Redesigning a minibinder against an AbiEii/AbiGii family protein

The target is a nucleotidyl transferase AbiEii/AbiGii toxin family protein from the Microgenomates group.

Target sequence: MFTKGLSKQTQANLELLTKVSFVAKYYLAEGTALSLHFGHRFSHDLDFFSPHAEQPEVIISSLKDAGKLEIFQNDFKTFNGQLNKVKLSFFEYPYKLLNQTTQFQNIEISSTIDIGCMKIDAISSRGKKRDFIDLYTICQREKPLHELLDLFKKKYAEIEVNRLHLLKSFIYFDDAEEDVMPEMIETLD

Starting minibinder: MRVRSGRIQFMSIVEITVRLSDGRQLEFRAFAAADRDKTATALGFARDGDRDFVLEAFLRVDEDGRVEVEDATVVDLDTDEELEVERIVILRRV

The predicted pose of the binder on its target:
């Protein structure tokens, strides 16, 4: 696992979160989890996912004991906030993991395959430049895009995916190119 | 299409024009993602009238740096019918 893409405060927050009991129900995914796997870019946000969301009151009380907490959103499915000025989110996410998680300091880290599937989904909904860079990096190091798309269909088999909308999101990624370029550690080809 | 490095760039937009066995030509705008083996997967979209089509194509870079379509599958999104491809007419970067 590579920590050089994580800020000092993000790393400190991960250490604090290892001692927060409800966090064990969640796994880390998205950009910061991928930066732990690859060390390819800086990523600061901590985004946690679970099929079994913790109660909002438990989240707040536990996190206030861990550090300086700012709350942006807290409902039964979603917590968004900051812990010690680093963005922190907990999401209810009912879709099963394809692969087992890996532990880093007792935090469950999603596999690169599951992150890849989640990036494909993110591209269809928001299409940020960092999402395309992450997907490209996964395709270069793990699996070709067509294999990831097959796994994506397997992961999200319970929902109807708008195949046309997904294809258009990939084909017209120019909108994402107007987004802010993420801070890279490794040079893109 | 020719690539200098002998490899397709990590992400590219290409035009792939396909001639179907029924005589139609479909112009696909496609997203191509390179892999490790001088090959790429291209995913394309074309509209003809009010009908939507998708393309999945496998691209290969030969020893001269030319990009060729190794295999192509075209599906009519409205019927899920796979359409028979006669040949590739155009492959170019957009």
């Amino acid at each position: 696992m590579f920590t050089k893409g994580l800020s000092k405060q993000t790393q400190a927050n991960l250490e604090l979160l290892t001692k927060v009991s409800f966090v064990a129900k969640y796994y880390l995914a998205e950009g910061t989890a991928l930066s732990l796997h690859f060390g390819h870019r800086f990523s600061h946000d901590l985004d946690f996912f679970s099929p079994h969301a913790e109660q909002p009151e438990v989240i707040i009380s536990s996190l206030k004991d861990a550090g300086k907490l700012e709350i942006f959103q807290n409902d039964f499915k979603t917590f968004n906030g900051q812990l010690n000025k680093v963005k922190l989110s907990f999401f209810e996410y009912p879709y099963k993991l394809l692969n087992q998680t890996t532990q880093f300091q007792n935090i469950e880290i999603s596999s690169t395959i599951d992150i890849g599937c989640m990036k494909i989904d993110a591209i269809s909904s928001r299409g940020k430049k960092r999402d395309f860079i992450d997907l490209y990096t996964i395709c270069q190091r793990e699996k070709p895009l067509h294999e990831l798309l097959d796994l994506f269909k397997k992961k999200y088999a319970e929902i109807e995916v708008n195949r046309l909308h997904l294809l258009k999101s990939f084909i017209y990624f120019d909108d994402a190119e107007e987004d802010v370029m993420p801070e890279m550690i490794e040079t893109l080809d | 299409m020719r690539v200098r490095s002998g490899r397709i760039q990590f992400m590219s937009i290409v035009e792939i024009t396909v001639r179907l066995s029924d005589g139609r030509q479909l112009e696909f705008r496609a997203f191509a993602a390179a892999d490790r083996d001088k090959t790429a997967t291209a995913l394309g979209f074309a509209r003809d009238g009010d009908r939507d089509f998708v393309l999945e194509a496998f691209l290969r870079v030969d020893e001269d740096g030319r990009v060729e379509v190794e295999d192509a599958t075209v599906v009519d999104l409205d019927t899920d019918e796979e359409l028979e491809v006669e040949r590739i007419v155009i492959l170019r970067r957009v």

Every structure and binding outcome here is a computed prediction, not an experimental measurement.

Does binding get worse or better when the binder's Phe31 becomes His? Prediction: worse, most likely. Phe31, on strand 2, rests against the target's Leu145, Phe170, Ile171 and Phe173. The variant cannot be placed reliably on the target, perhaps because a smaller, polar ring suits this hydrophobic patch poorly. The starting design remains the current lead.

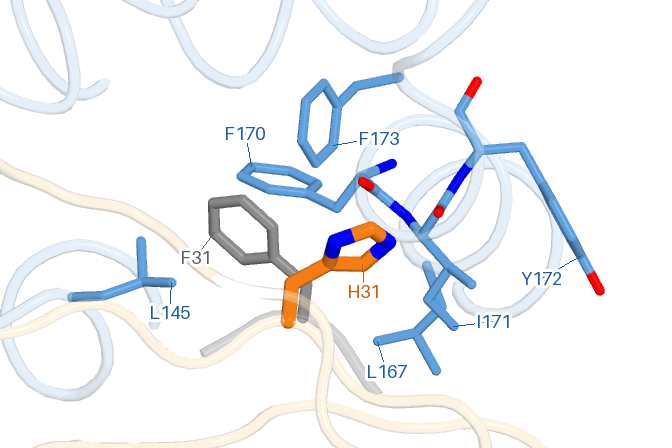
Phe31 to His overlaid on the earlier pose, with the old side chain gray, the new one orange and target residues, including Phe170, Ile171 and Phe173, blue. Throughout, dashed lines are the polar contacts of just the one model drawn; the description keeps to bonds found in a majority of the models.

Would Phe58 to Ile make a stronger or a weaker candidate? Prediction: much stronger, it seems. Either side chain on strand 4 meets the target's His146, but the binder shifts, gaining hydrogen bonds from its Asp35 backbone to target Gln140 and from its Thr41 to the target backbone at Leu145 and His146. Less bulk may let it settle more snugly. Ile58 is kept.

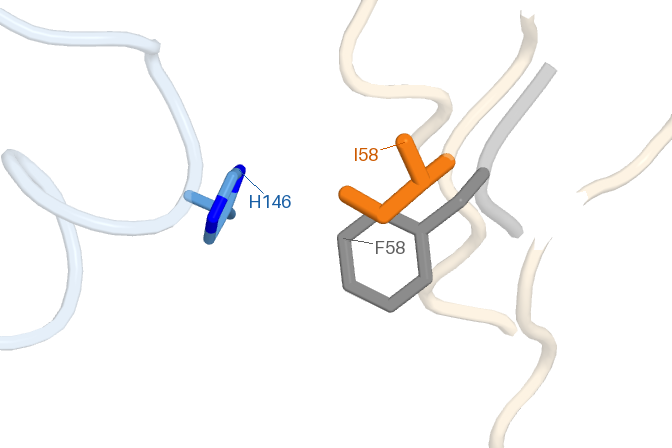
Phe58 to Ile beside the target's His146.

Would Phe45 to Ile with Val75 to Glu bind more weakly than the current lead, or more strongly? Prediction: more strongly, most likely. On strand 3, Ile45 keeps the ring's contacts with target Leu164, Leu167 and Lys168 and adds Ile171. On strand 5, where valine had no lasting partner, Glu75 forms a salt bridge with target Arg163. Either could help, and both carry forward.

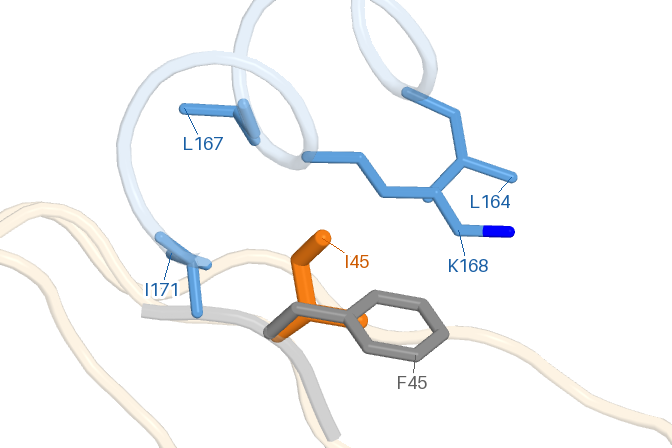
Phe45 to Ile among the target's Leu164, Leu167, Lys168 and Ile171.

What do Gln9 to Phe and Phe31 to Glu do to the interaction? Prediction: they loosen it greatly. The pose shifts, and previously unengaged loop position 9 contacts a target patch including Phe132, Leu145 and Phe170. Glu31 retains only target Ile171, while binder Ile13 loses target Ile171 and Phe173. Putting a charge against hydrophobic residues probably outweighs the new packing. Neither substitution stays.

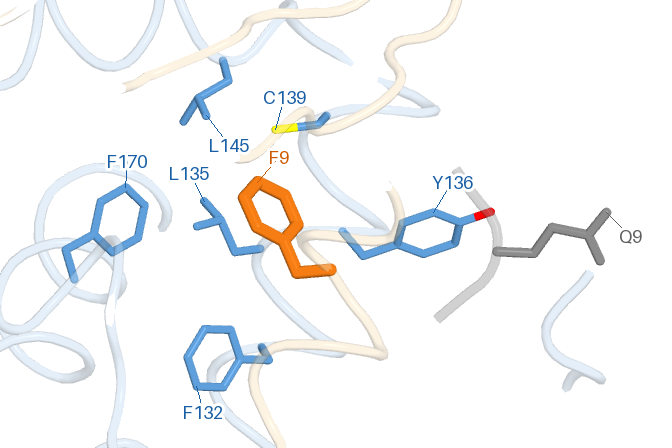
Gln9 to Phe near target Phe132, Tyr136, Leu145 and Phe170, with the old binder overlaid on the new pose.

Is binding worse or better with Glu56 to Asn? Prediction: most likely neither. Glu56, on strand 4, lies near the target's similarly charged Asp150. Asparagine makes no lasting contact, and the pose moves. Removing that possible repulsion brings no evident benefit, so Glu56 stays.

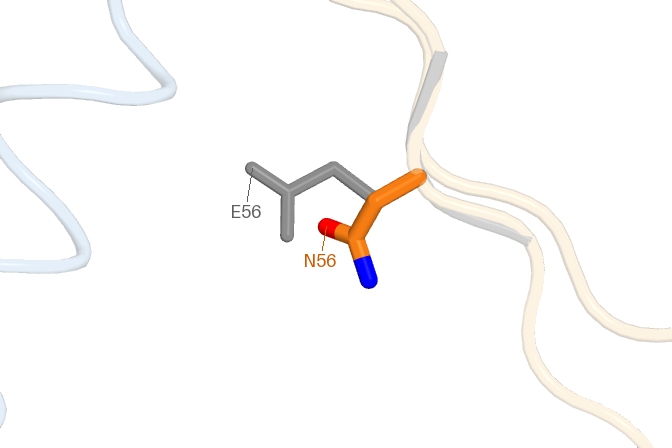
Glu56 to Asn, with the old binder overlaid on the new pose and no target residue near enough to show.

Is a variant with Arg7 to Gly and Ile58 to Phe a stronger or a weaker candidate? Prediction: weaker, it seems. Loop position 7 loses a glancing contact with target Asp174, and position 58 still meets target His146 as the pose shifts. This fits the earlier preference for isoleucine, though glycine may also contribute. Both are dropped.

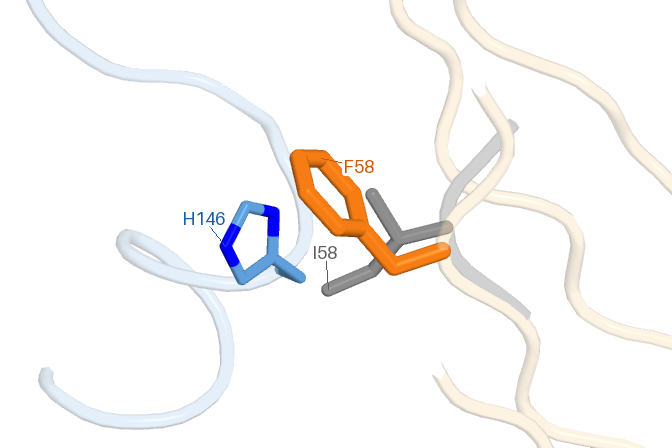
Ile58 to Phe beside the target's His146.

Would Asp35 to Glu with Ile45 to Tyr weaken or strengthen binding? Prediction: weaken it, most likely. Glu35, on strand 2, stays against target Pro144 and adds a hydrogen bond to the Leu145 backbone. Tyr45 loses target Ile171, which Phe45 also missed, suggesting that rings fit less well here. The effects cannot be separated, and the current lead stands.

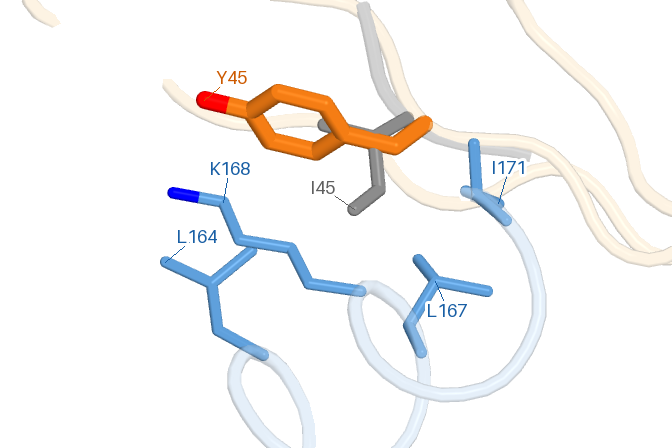
Ile45 to Tyr with the target's Leu164, Leu167, Lys168 and Ile171.

What happens to the interaction with Ile8 to Trp and Asp35 to Leu? Prediction: it loosens sharply. Loop residue Ile8 lies against target Phe132 and Ile133, whereas the bulkier tryptophan finds no stable partner. Leu35 still touches target Pro144, but hydrogen bonds from binder Ala34, Arg36 and Thr41 disappear. Either substitution might disturb the fit, and neither is kept.

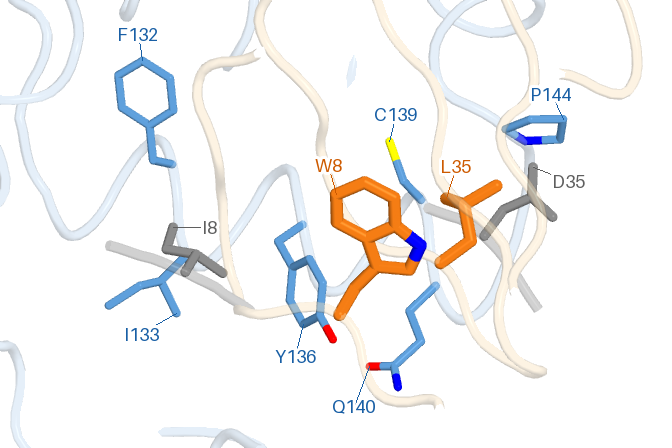
Asp35 to Leu and Ile8 to Trp, with target residues including Phe132, Ile133, Gln140 and Pro144.

Does Thr41 to Val make binding worse or better? Prediction: much worse, most likely. Thr41, on strand 3, nestles against target Leu145 and His146 and hydrogen bonds to the histidine's backbone and side chain. Valine only grazes that histidine. Since valine is similar in size but has no hydroxyl, the lost hydrogen bonds are the likely cause. Thr41 stays.

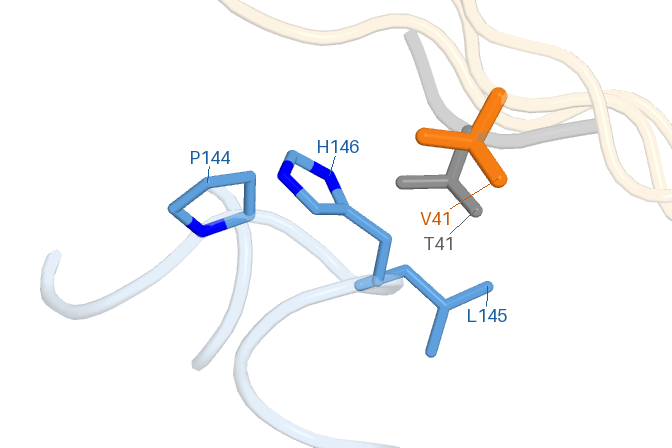
Thr41 to Val beside the target's Pro144, Leu145 and His146.

Would Gly6 to Asn with Ile45 to Glu give a stronger or a weaker candidate? Prediction: weaker, it seems. Loop position 6 trades a faint contact with target Lys129 for faint ones with Leu188 and Asp189. Glu45 gains a hydrogen bond to target Tyr172 but gives up Leu164 and Leu167, plausibly a poor exchange on a largely hydrophobic surface. The pair is discarded.

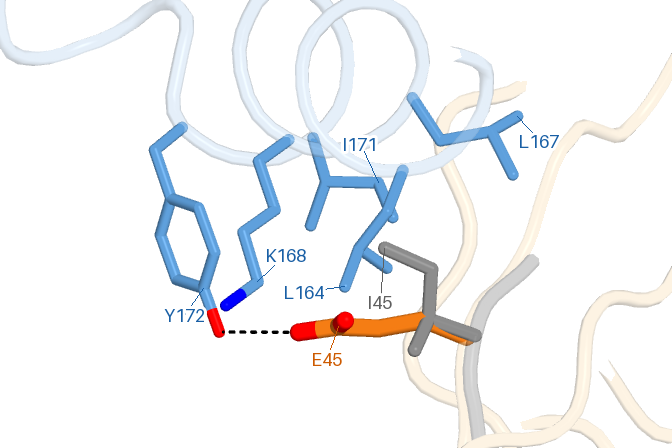
Ile45 to Glu with the target's Leu164, Leu167, Lys168, Ile171 and Tyr172.

Would Phe10 to Lys with Ala33 to Met bind more weakly or more strongly than the current lead? Prediction: more strongly, most likely. Loop residue Lys10 keeps contact with target Tyr136, adds a hydrogen bond to it and reaches Leu188 and Asp189. On strand 2, alanine only brushed target Leu145, while methionine contacts Leu135, Tyr136, Cys139 and Leu145, apparently filling spare room. Both are adopted, with their separate contributions unknown.

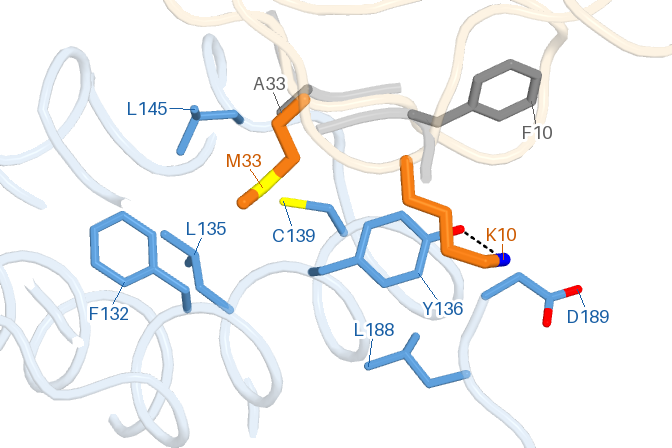
Phe10 to Lys and Ala33 to Met, with target residues including Leu135, Tyr136, Leu145 and Asp189.

What do Lys10 to His and Ile45 to Thr do to the interaction? Prediction: nothing notable; it holds. His10 preserves the hydrogen bond to target Tyr136 but loses Leu188. Thr45, branched like isoleucine, keeps target Leu164, Leu167 and Ile171 while losing Lys168. New contacts elsewhere, including a salt bridge from binder Arg29 to target Asp174, may compensate. The current lead is unchanged.

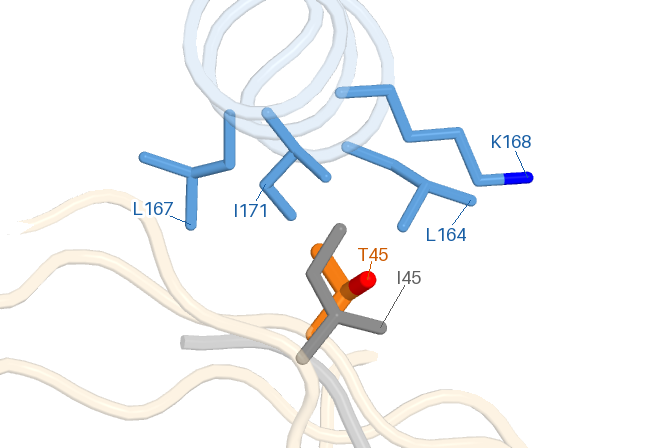
Ile45 to Thr among the target's Leu164, Leu167, Lys168 and Ile171.

Does binding get worse or better with Arg36 to Tyr? Prediction: most likely neither. This strand 2 position swaps contact with target Gln140 for Pro144, seemingly an even trade. Arg36 remains.

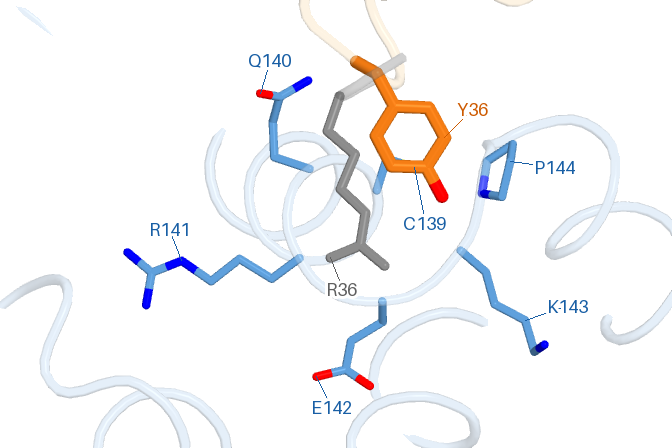
Arg36 to Tyr alongside the target's Cys139 through Pro144.

Is Val14 to Tyr a stronger or a weaker candidate? Prediction: stronger, it seems. Neither side chain on strand 1 touches the target consistently. Binder Asp52 gains a contact with target Leu164, but the contacts do not clearly explain the result. Tyr14 joins the current lead.

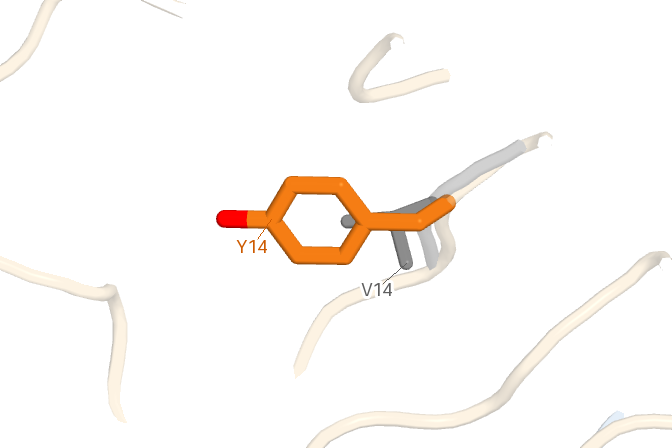
Val14 to Tyr, with no target residue near enough to show.

Would Asp35 to Gly with Leu77 to Tyr bind more weakly or more strongly? Prediction: probably neither; roughly equal. Gly35 loses packing against target Cys139 and Pro144 but keeps its backbone hydrogen bond to Gln140, which needs no side chain. Loop residue Tyr77 meets target Arg163 and Leu164, as leucine did. Neither carries forward.

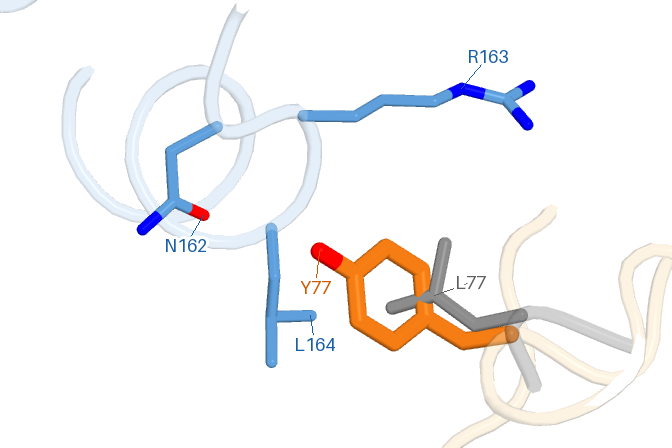
Leu77 to Tyr near the target's Asn162, Arg163 and Leu164.

What does Phe31 to Leu do to the interaction? Prediction: it loosens it. Leucine retains target Phe170, Ile171 and Phe173 but misses Phe132, and binder Met11 loses target Phe173. Hydrophobicity alone seems insufficient without the ring's reach, so Phe31 stays.

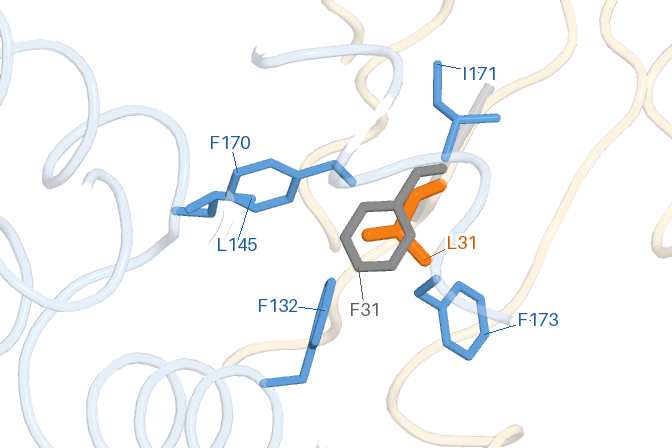
Phe31 to Leu with the target's Phe132, Leu145, Phe170, Ile171 and Phe173.

Is binding worse or better with Leu77 to Ala? Prediction: most likely neither. Alanine keeps target Leu164 and loses Arg163, which binder Val54 now touches. Size appears to matter little at this loop position, and Leu77 is retained.

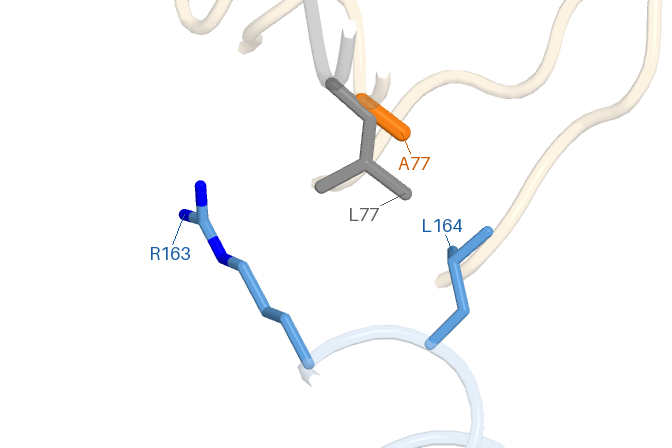
Leu77 to Ala beside the target's Arg163 and Leu164.

The best design overall combines Phe10 to Lys, Val14 to Tyr, Ala33 to Met, Phe45 to Ile, Phe58 to Ile and Val75 to Glu. It is predicted to bind far better than the starting design, with a confidently modelled interface.

Final sequence: MRVRSGRIQKMSIYEITVRLSDGRQLEFRAFAMADRDKTATALGIARDGDRDFVLEAILRVDEDGRVEVEDATVEDLDTDEELEVERIVILRRV

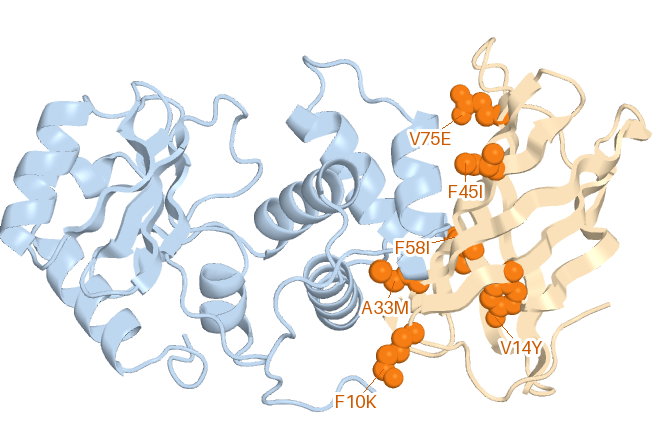
The final complex, with the target pale blue, the binder pale orange and side chains that differ from the start as orange spheres.

Against this target, the predictions favor hydrophobic packing anchored by well-placed hydrogen bonds. The clearest preferences in the binder are Phe31's aromatic ring against target Phe132, Phe170, Ile171 and Phe173, Thr41's hydroxyl at target Leu145 and His146, and isoleucine over phenylalanine at position 58. Tyr14 is also favored, for unclear reasons.

Paired substitutions give less certain support to a compact, branched residue at binder position 45, methionine at 33, a hydrogen-bonding side chain at 10 and glutamate at 75, opposite target Arg163. Binder positions 36, 56 and 77 tolerate the replacements tried. The predictions argue against a smaller or polar residue at 31 and against removing the hydroxyl at 41 and, more tentatively, against a ring or negative charge at 45 and the pairing of Trp8 with Leu35.